The target was a nucleotidyltransferase domain-containing protein from Bacteroidales, possibly a single domain of it.

Target sequence: MALFSAMQKYLASIPVLRAWVFGSFARGEETPGSDLDLLVDYDPSSNVSLLDIIRYKKKLEIVIGRDVDLVENGYLKPFAVPSADRDKYLVYER

Starting nanobody (VHH), numbered sequentially along the chain: DVQLQASGGGSVQAGGSLRLSCVASQNIEDFLTLGWYRQVPGSQRERVALIVFEFIRYAGSVEGRFTISRDNAKNSIYLQMNNLKPEDSAVYYCRANGVNEYWGQGTQVTVSS

The predicted pose of the binder on its target:
Amino acid sequence: MALFSAMQKYLASIPVLRAWVFGSFARGEETPGSDLDLLVDYDPSSNVSLLDIIRYKKKLEIVIGRDVDLVENGYLKPFAVPSADRDKYLVYER
Amino acid sequence: DVQLQASGGGSVQAGGSLRLSCVASQNIEDFLTLGWYRQVPGSQRERVALIVFEFIRYAGSVEGRFTISRDNAKNSIYLQMNNLKPEDSAVYYCRANGVNEYWGQGTQVTVSS
């Protein structure tokens, strides 16, 4: 539980309400070089900036030990939404 | 360095059952993905069963017959294989993926008709 628990603890320290794994990890298709794709809901009452998101991504990468693609829910390109919604797996909820 | 030791293979008649085990030298909670794959000589390895965090997926050909599970206290993952068919014959490999990717040495499953 160390890695998953460490990710949970970090997400609890930033204004994230929910997070999902999607993409190749959610489908079991990941390679050793694959990014971990995370879809997140931020607290709408917080003023999360692009600098904040960059910091969150970098900290998550340290915690997880691989590259993370941090995507805000609603900011996926339209063609990616159906597959992400079908495949996503909830990994954090406040 | 992580080591994965697979066991539990053998020969069985069609309709039978086997339980595969894979013991890791490190805490399996450190991995994002745990799973079982299989390979017939001359073919690519195919995914059989996966655990991604708490999410479980099966290949369509084994769904309903195979069950993947984990025992964190024993650093082990398992594959319970029921109602085995000759087409399930393969070398079965366990996999753990996180910061790095690790594979077990394989265990042969042979199902005779």
């Amino acid at each position: 539980m160390a890695l998953f628990s460490a990710m949970q603890k970090y997400l609890a320290s930033i204004p994230v309400l929910r997070a999902w794994v999607f993409g190749s990890f959610a489908r079991g298709e990941e390679t050793p070089g694959s990014d971990l794709d995370l879809l997140v809901d931020y607290d709408p009452s917080s003023n999360v900036s692009l600098l904040d998101i960059i910091r969150y991504k970098k900290k998550l990468e340290i915690v997880i030990g691989r590259d993370v693609d941090l995507v805000e829910n609603g900011y996926l390109k339209p063609f990616a939404v159906p597959s992400a919604d079908r495949d996503k797996y909830l990994v954090y909820e406040r | 360095d992580v080591q994965l030791q697979a066991s539990g293979g053998g020969s069985v008649q069609a309709g039978g059952s086997l339980r595969l085990s894979c013991v890791a030298s490190q805490n399996i909670e450190d991995f994002l993905t745990l799973g079982w794959y299989r390979q017939v000589p001359g073919s690519q390895r195919e995914r059989v069963a996966l655990i991604v965090f708490e999410f479980i997926r099966y290949a369509g050909s084994v769904e309903g017959r195979f069950t993947i599970s984990r025992d964190n206290a024993k650093n082990s993952i398992y594959l319970q294989m029921n109602n085995l068919k000759p087409e399930d014959s393969a070398v079965y490999y366990c996999r753990a993926n996180g910061v790095n990717e690790y594979w077990g040495q394989g265990t042969q499953v042979t199902v005779s008709s």

All structures were computed, and every statement about binding rests on a predicted interface rather than a measurement.

The affinity of the Arg57Asn + Val99Met design was estimated to be close to that of the starting nanobody, which remained the running best. In CDR2, Arg57 had only grazed target Ala26, Arg27 and Asp87, so little was lost when asparagine made no stable contact. In CDR3, Met99 lay against target Gly65 just as valine had.

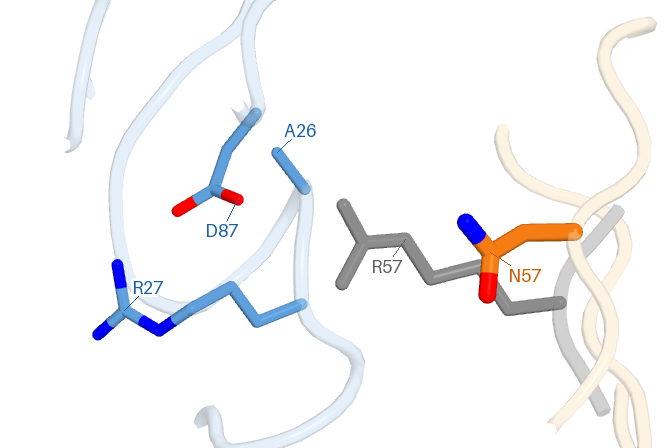
Arg57Asn near target Ala26, Arg27 and Asp87, with the old side chain gray, the new one orange and target residues blue. Each close-up shows one of several predicted models, with close polar atoms joined by dashes; the text follows the consensus of the predictions, so the two can differ.

The binder was changed by Leu32Tyr + Val99Gln, and predicted binding improved. In CDR1, Tyr32 kept leucine's contacts with target Leu3 and Phe25, reached Ile64 and Arg66, and hydrogen-bonded to the backbone of Ile64 and Gly65. Gln99 replaced simple packing on target Gly65 with a hydrogen bond to its backbone. Both side chains offered donors that their predecessors lacked, which may explain the gain. This design became the running best.

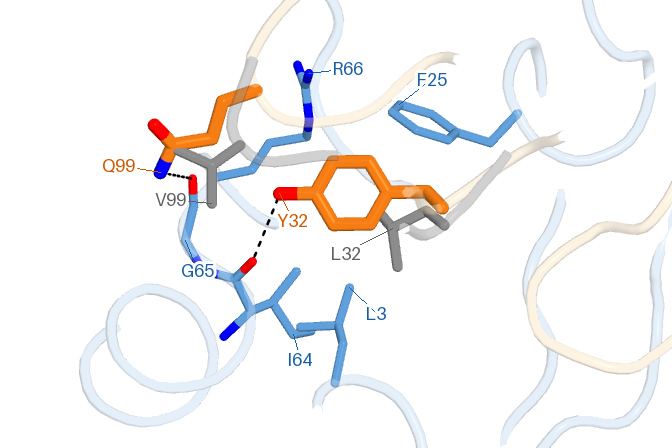
Leu32Tyr + Val99Gln with target Leu3, Phe25, Ile64, Gly65 and Arg66.

With Glu54Ile + Asn97Leu + Gly98Tyr in place, modelled binding was stronger than for the running best, and all three were carried forward. Ile54 in CDR2 touched target Met1 as well as Phe4. In CDR3, Leu97 gave up asparagine's hydrogen bond to target Glu30 but packed across Phe25, Glu30, Thr31 and Pro32, while Tyr98 kept the backbone hydrogen bond to Arg66. Broader nonpolar contact probably helped, although no single substitution could be credited.

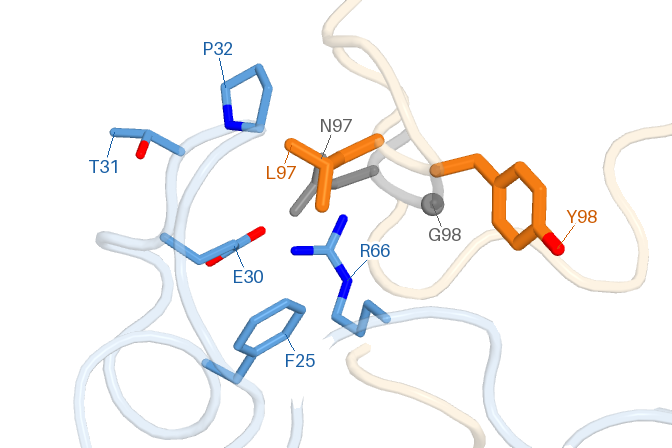
Asn97Leu + Gly98Tyr with target Phe25, Glu30, Thr31, Pro32 and Arg66.

The affinity of the Asp30Glu + Tyr32His + Phe53Asp design was estimated to be far lower than that of the running best, and no reliable bound arrangement emerged. Binder Asp30 had hydrogen-bonded to the backbone of target Ala2 and Leu3, and Tyr32 had bridged the Leu3 and Ile64 regions. Phe53 in CDR2 had rested on target Met1, Leu3, Phe4, Val21 and Leu36. Placing a carboxylate on that hydrophobic patch was one plausible cause.

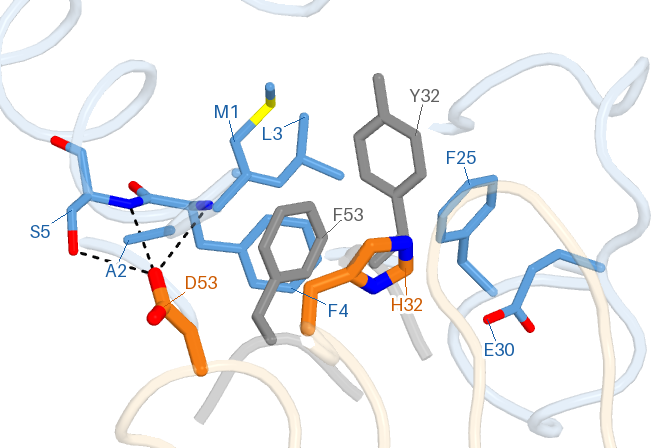
Tyr32His + Phe53Asp with target Met1, Leu3, Phe4, Phe25 and Glu30.

Glu29Tyr + Tyr32Ser + Thr33Gly altered CDR1, and predicted binding fell sharply, leaving the complex poorly defined. Binder Glu29 had touched only target Met1. Serine was presumably too short to reproduce the contacts of Tyr32, and glycine had no hydroxyl to replace the hydrogen bond from Thr33 to target Glu30.

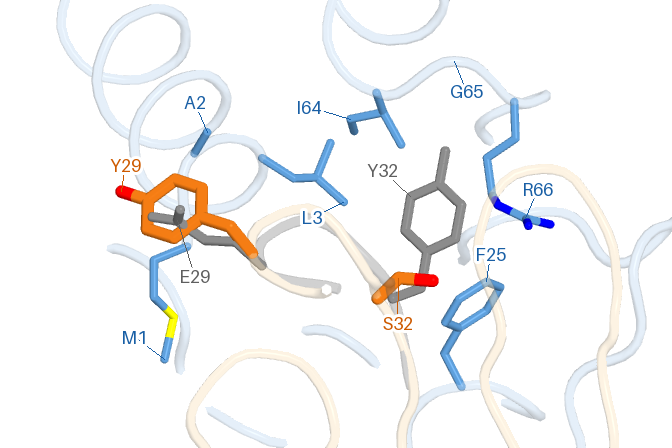
Tyr32Ser + Glu29Tyr with target Met1, Leu3, Phe25, Ile64 and Arg66.

With Val52Thr + Arg57Leu in CDR2, computed binding was much weaker than for the running best, and the binder could not be placed with confidence. Val52 had packed against target Phe25, a neighbour that a hydroxyl might suit less well. Arg57, peripheral at the start, had by now formed a hydrogen bond to the backbone of target Ala26 and lay against Arg27 and Tyr89. Leucine's side chain could not supply that bond.

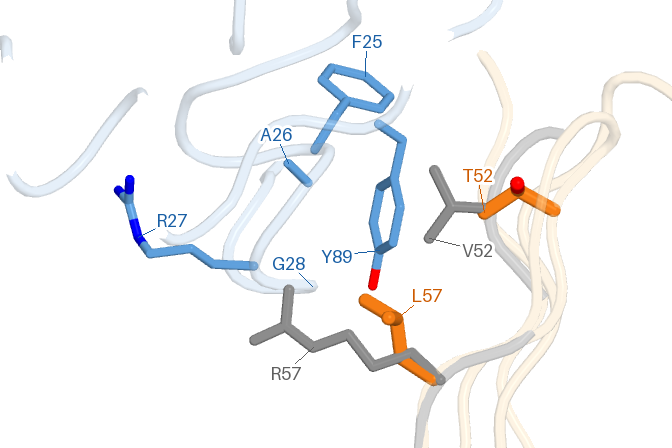
Arg57Leu + Val52Thr laid onto the earlier design's pose, with target Phe25, Ala26, Arg27 and Tyr89.

The affinity of the Thr33Ser + Phe55Asn design was estimated to be far higher than that of the running best, which it replaced. Ser33 preserved the hydrogen bond and packing with target Glu30. In CDR2, Phe55 had touched target Phe4 and Val91, whereas Asn55 lay against Tyr89. New backbone hydrogen bonds joined binder Glu29 to target Leu3 and binder Val52 to target Tyr89, although Arg57 lost contact with Tyr89. The smaller side chains may have let the loops seat more closely.

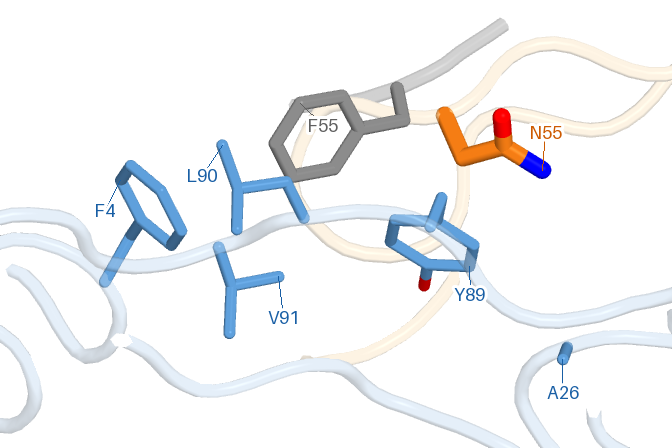
Phe55Asn with target Phe4, Ala26, Tyr89, Leu90 and Val91.

The binder was changed by Phe53Tyr + Asn100Arg, and a large impairment was predicted. Phe53 had nestled among target Phe4, Met7, Val21 and Leu36. Tyr53 kept only Phe4 of these, instead touching Val91 and hydrogen-bonding to Gln8, and neighbouring Ile54 lost its packing on target Phe4 and Tyr89. Position 100 in CDR3 merely brushed target Pro32 in either form, so the likelier explanation was that the added hydroxyl drew the ring out of its hydrophobic site.

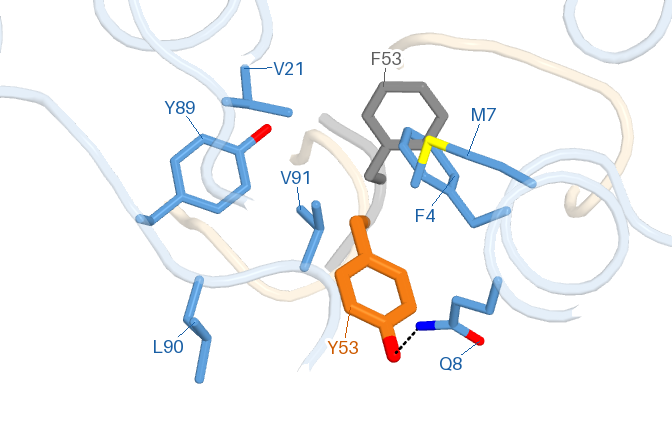
Phe53Tyr with target Phe4, Met7, Gln8, Val21 and Val91.

With Ile54Arg + Arg57Lys in place, modelled binding was weaker than for the running best. Arg54 retained isoleucine's contact with target Phe4 but not that with Tyr89. Lys57 still lay against target Arg27 but lacked arginine's hydrogen bonds to the backbone of Ala26 and Arg27. Either loss could have contributed.

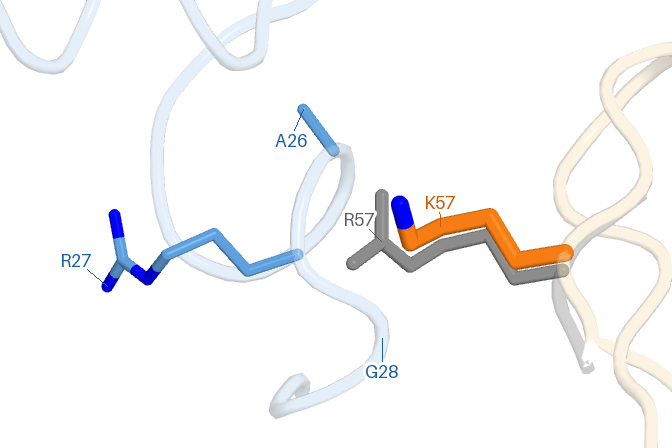
Arg57Lys with target Ala26, Arg27 and Gly28.

The affinity of the Phe53Arg + Arg95Lys design was estimated to be far lower than that of the running best, with no dependable model of the complex. Arg53 brought a charge to the hydrophobic site around target Met7 and Val21. In CDR3, Arg95 had held target Glu30 by both a salt bridge and a hydrogen bond to its backbone, a double grip that lysine's single amino group might not sustain.

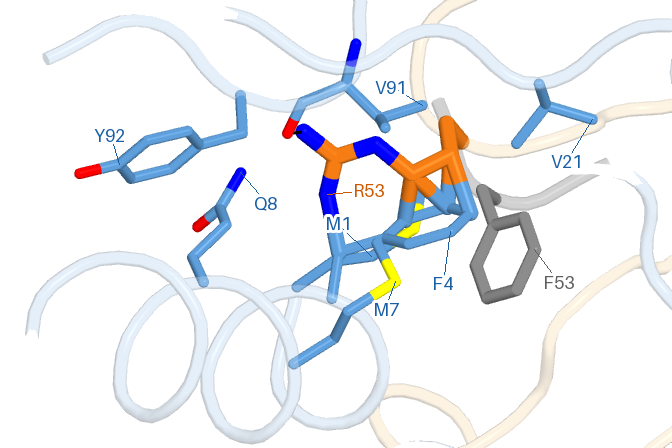
Phe53Arg with target Phe4, Met7, Gln8, Val21 and Val91.

Leu97Arg + Glu101Val changed CDR3, and predicted binding was severely impaired, with the binder's position left uncertain. Leu97 had fitted between target Phe25 and the Glu30 to Pro32 loop, where a long, charged side chain was probably hard to accommodate. Glu101 had touched only target Pro32, and its share of the loss was unresolved.

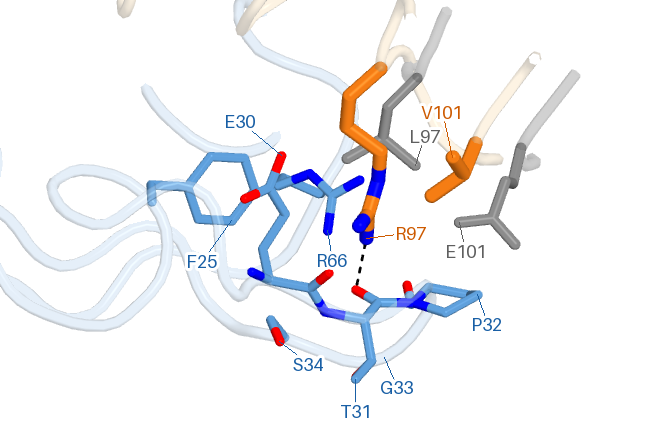
Leu97Arg + Glu101Val with target Phe25, Glu30, Thr31, Pro32 and Arg66.

With Ser33Gln + Arg57Glu + Leu97Asn in place, computed binding was far weaker than for the running best, and no convincing complex formed. Glutamine added bulk where Ser33 met target Glu30, and glutamate could not donate Arg57's hydrogen bonds to the target backbone. Asn97 restored the starting residue, probably sacrificing leucine's wider packing, although earlier designs had tolerated it.

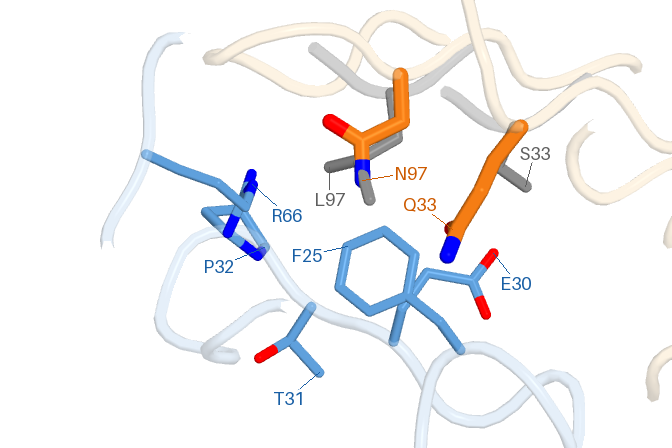
Leu97Asn + Ser33Gln laid onto the earlier design's pose, with target Phe25, Glu30, Thr31 and Pro32.

The affinity of the Asn55Phe + Leu97Gln design was estimated to be much lower than that of the running best, and its orientation could not be established. Phe55 returned a bulky ring to where asparagine had met target Tyr89, while Gln97 put a polar amide at leucine's site beside target Phe25 and Pro32. Earlier designs with Phe55 had given defined complexes, so that reversion alone seemed an incomplete explanation.

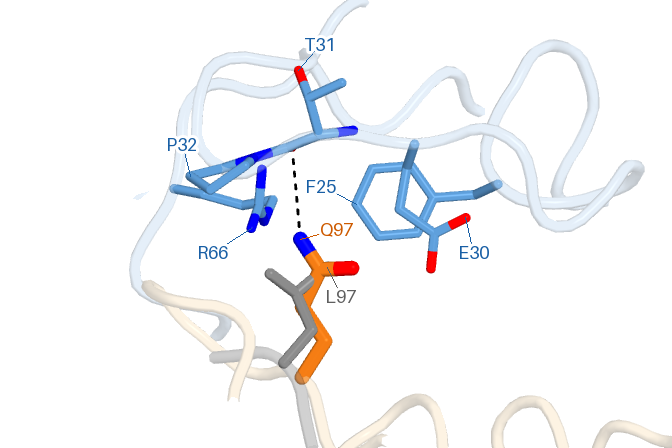
Leu97Gln with target Phe25, Glu30, Thr31, Pro32 and Arg66.

The binder was changed by Asp30Asn + Arg57Lys, with no net effect predicted, and the running best was retained. Asn30 lost aspartate's hydrogen bond to the backbone of target Met1 and only skimmed Met1 and Leu3. Lys57 again packed against target Arg27 without hydrogen bonds. These bonds therefore appeared dispensable, which pointed toward Ile54Arg as the costlier half of the earlier pair.

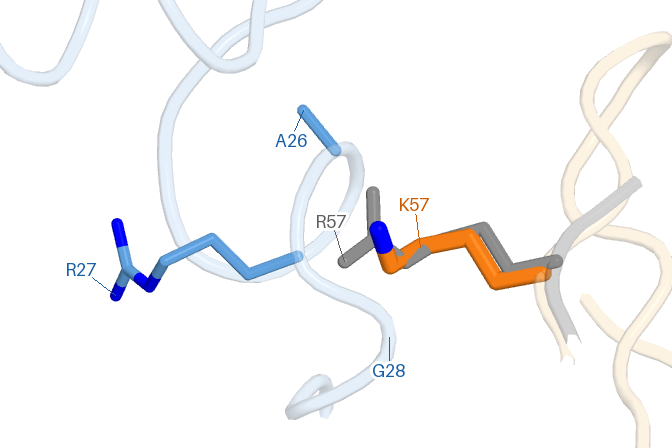
Arg57Lys with target Ala26, Arg27 and Gly28.

With Ser33Lys + Arg57Glu in place, modelled binding was far weaker than for the running best, and no trustworthy arrangement was found. Lysine could in principle pair with target Glu30, but may have been too long for the space serine occupied. Glu57 again brought a negative charge toward the backbone carbonyls of target Ala26 and Arg27. The two effects could not be separated.

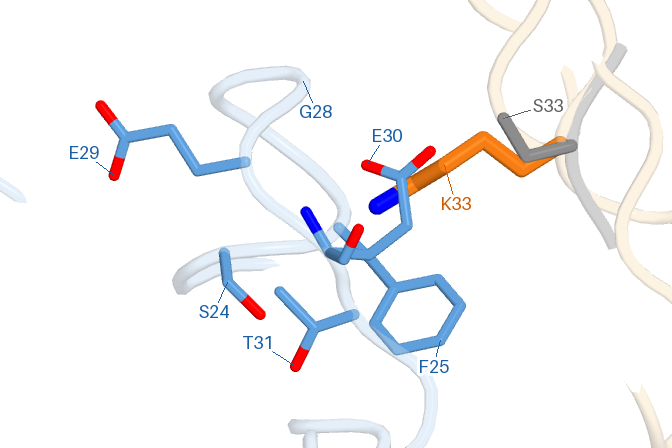
Ser33Lys laid onto the earlier design's pose, with target Phe25, Gly28, Glu29 and Glu30.

The affinity of the Phe53Ile + Gln99Trp design was estimated to be lower than that of the running best. Ile53 kept target Phe4 and Leu36 but no longer reached Met7 or Val21, suggesting that it underfilled the site. Trp99 lay against target Gly65 without glutamine's hydrogen bond. Binder Glu29 and Tyr98 also lost their interactions with target Leu3.

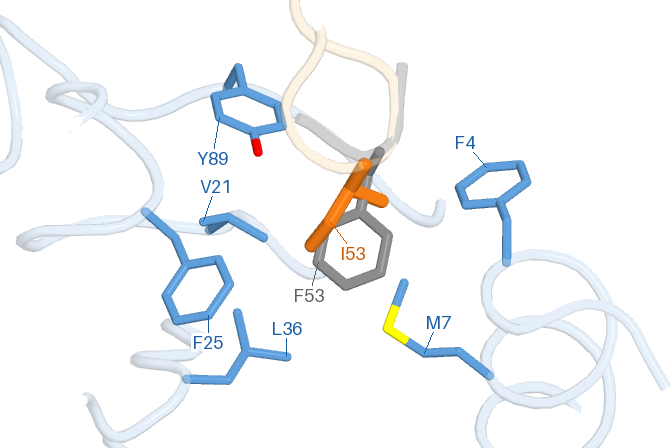
Phe53Ile with target Phe4, Met7, Val21, Phe25 and Leu36.

Asp30Leu + Phe31Met altered CDR1, and predicted binding dropped steeply. Leu30 lost the hydrogen bond and packing with target Met1, and Met31 did not maintain phenylalanine's marginal contact with Leu3. Binder Ile54 also parted from target Tyr89, and Tyr98 from target Leu3. Because Asn30 had been tolerated without that hydrogen bond, the direct contacts did not account for so large a loss. A change in loop shape was possible.

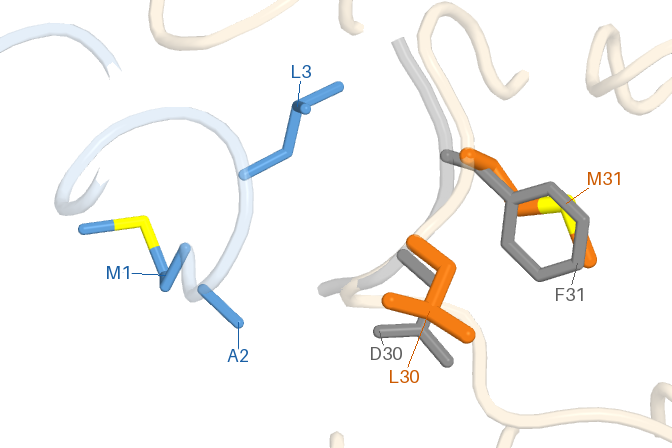
Asp30Leu + Phe31Met with target Met1, Ala2 and Leu3.

The best design overall carried Leu32Tyr + Thr33Ser + Glu54Ile + Phe55Asn + Asn97Leu + Gly98Tyr + Val99Gln. Its interface was modelled with confidence, and its predicted binding was far stronger than that of the starting nanobody.

Final sequence: DVQLQASGGGSVQAGGSLRLSCVASQNIEDFYSLGWYRQVPGSQRERVALIVFINIRYAGSVEGRFTISRDNAKNSIYLQMNNLKPEDSAVYYCRALYQNEYWGQGTQVTVSS

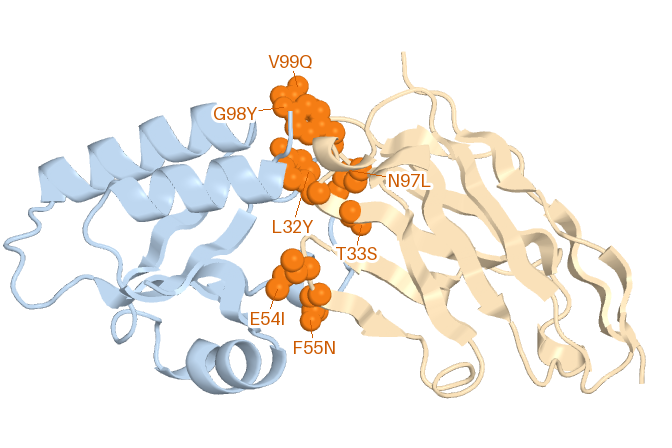
The final complex, with the target pale blue, the binder pale orange and side chains that differ from the start shown as orange spheres.

Although substitutions were always tested in groups, the predictions favored a consistent set of features. The target's hydrophobic site of Phe4, Met7, Val21 and Leu36 was best served by phenylalanine at binder position 53, with nonpolar Ile54 alongside and the smaller Asn55 against target Tyr89. Binder Tyr32 combined packing on target Leu3 and Phe25 with hydrogen bonds to the Ile64 and Gly65 backbone, supported by Gln99. Around target Glu30, the favored arrangement was a small hydroxyl side chain at binder position 33, arginine at 95 and leucine at 97. Position 57 accepted arginine or lysine, and position 30 aspartate or asparagine.

The features to avoid, on these predictions, were charged, hydroxyl-bearing or smaller residues at binder position 53, loss of Tyr32, glycine or long side chains at 33, polar replacements for Leu97, and glutamate or leucine at 57.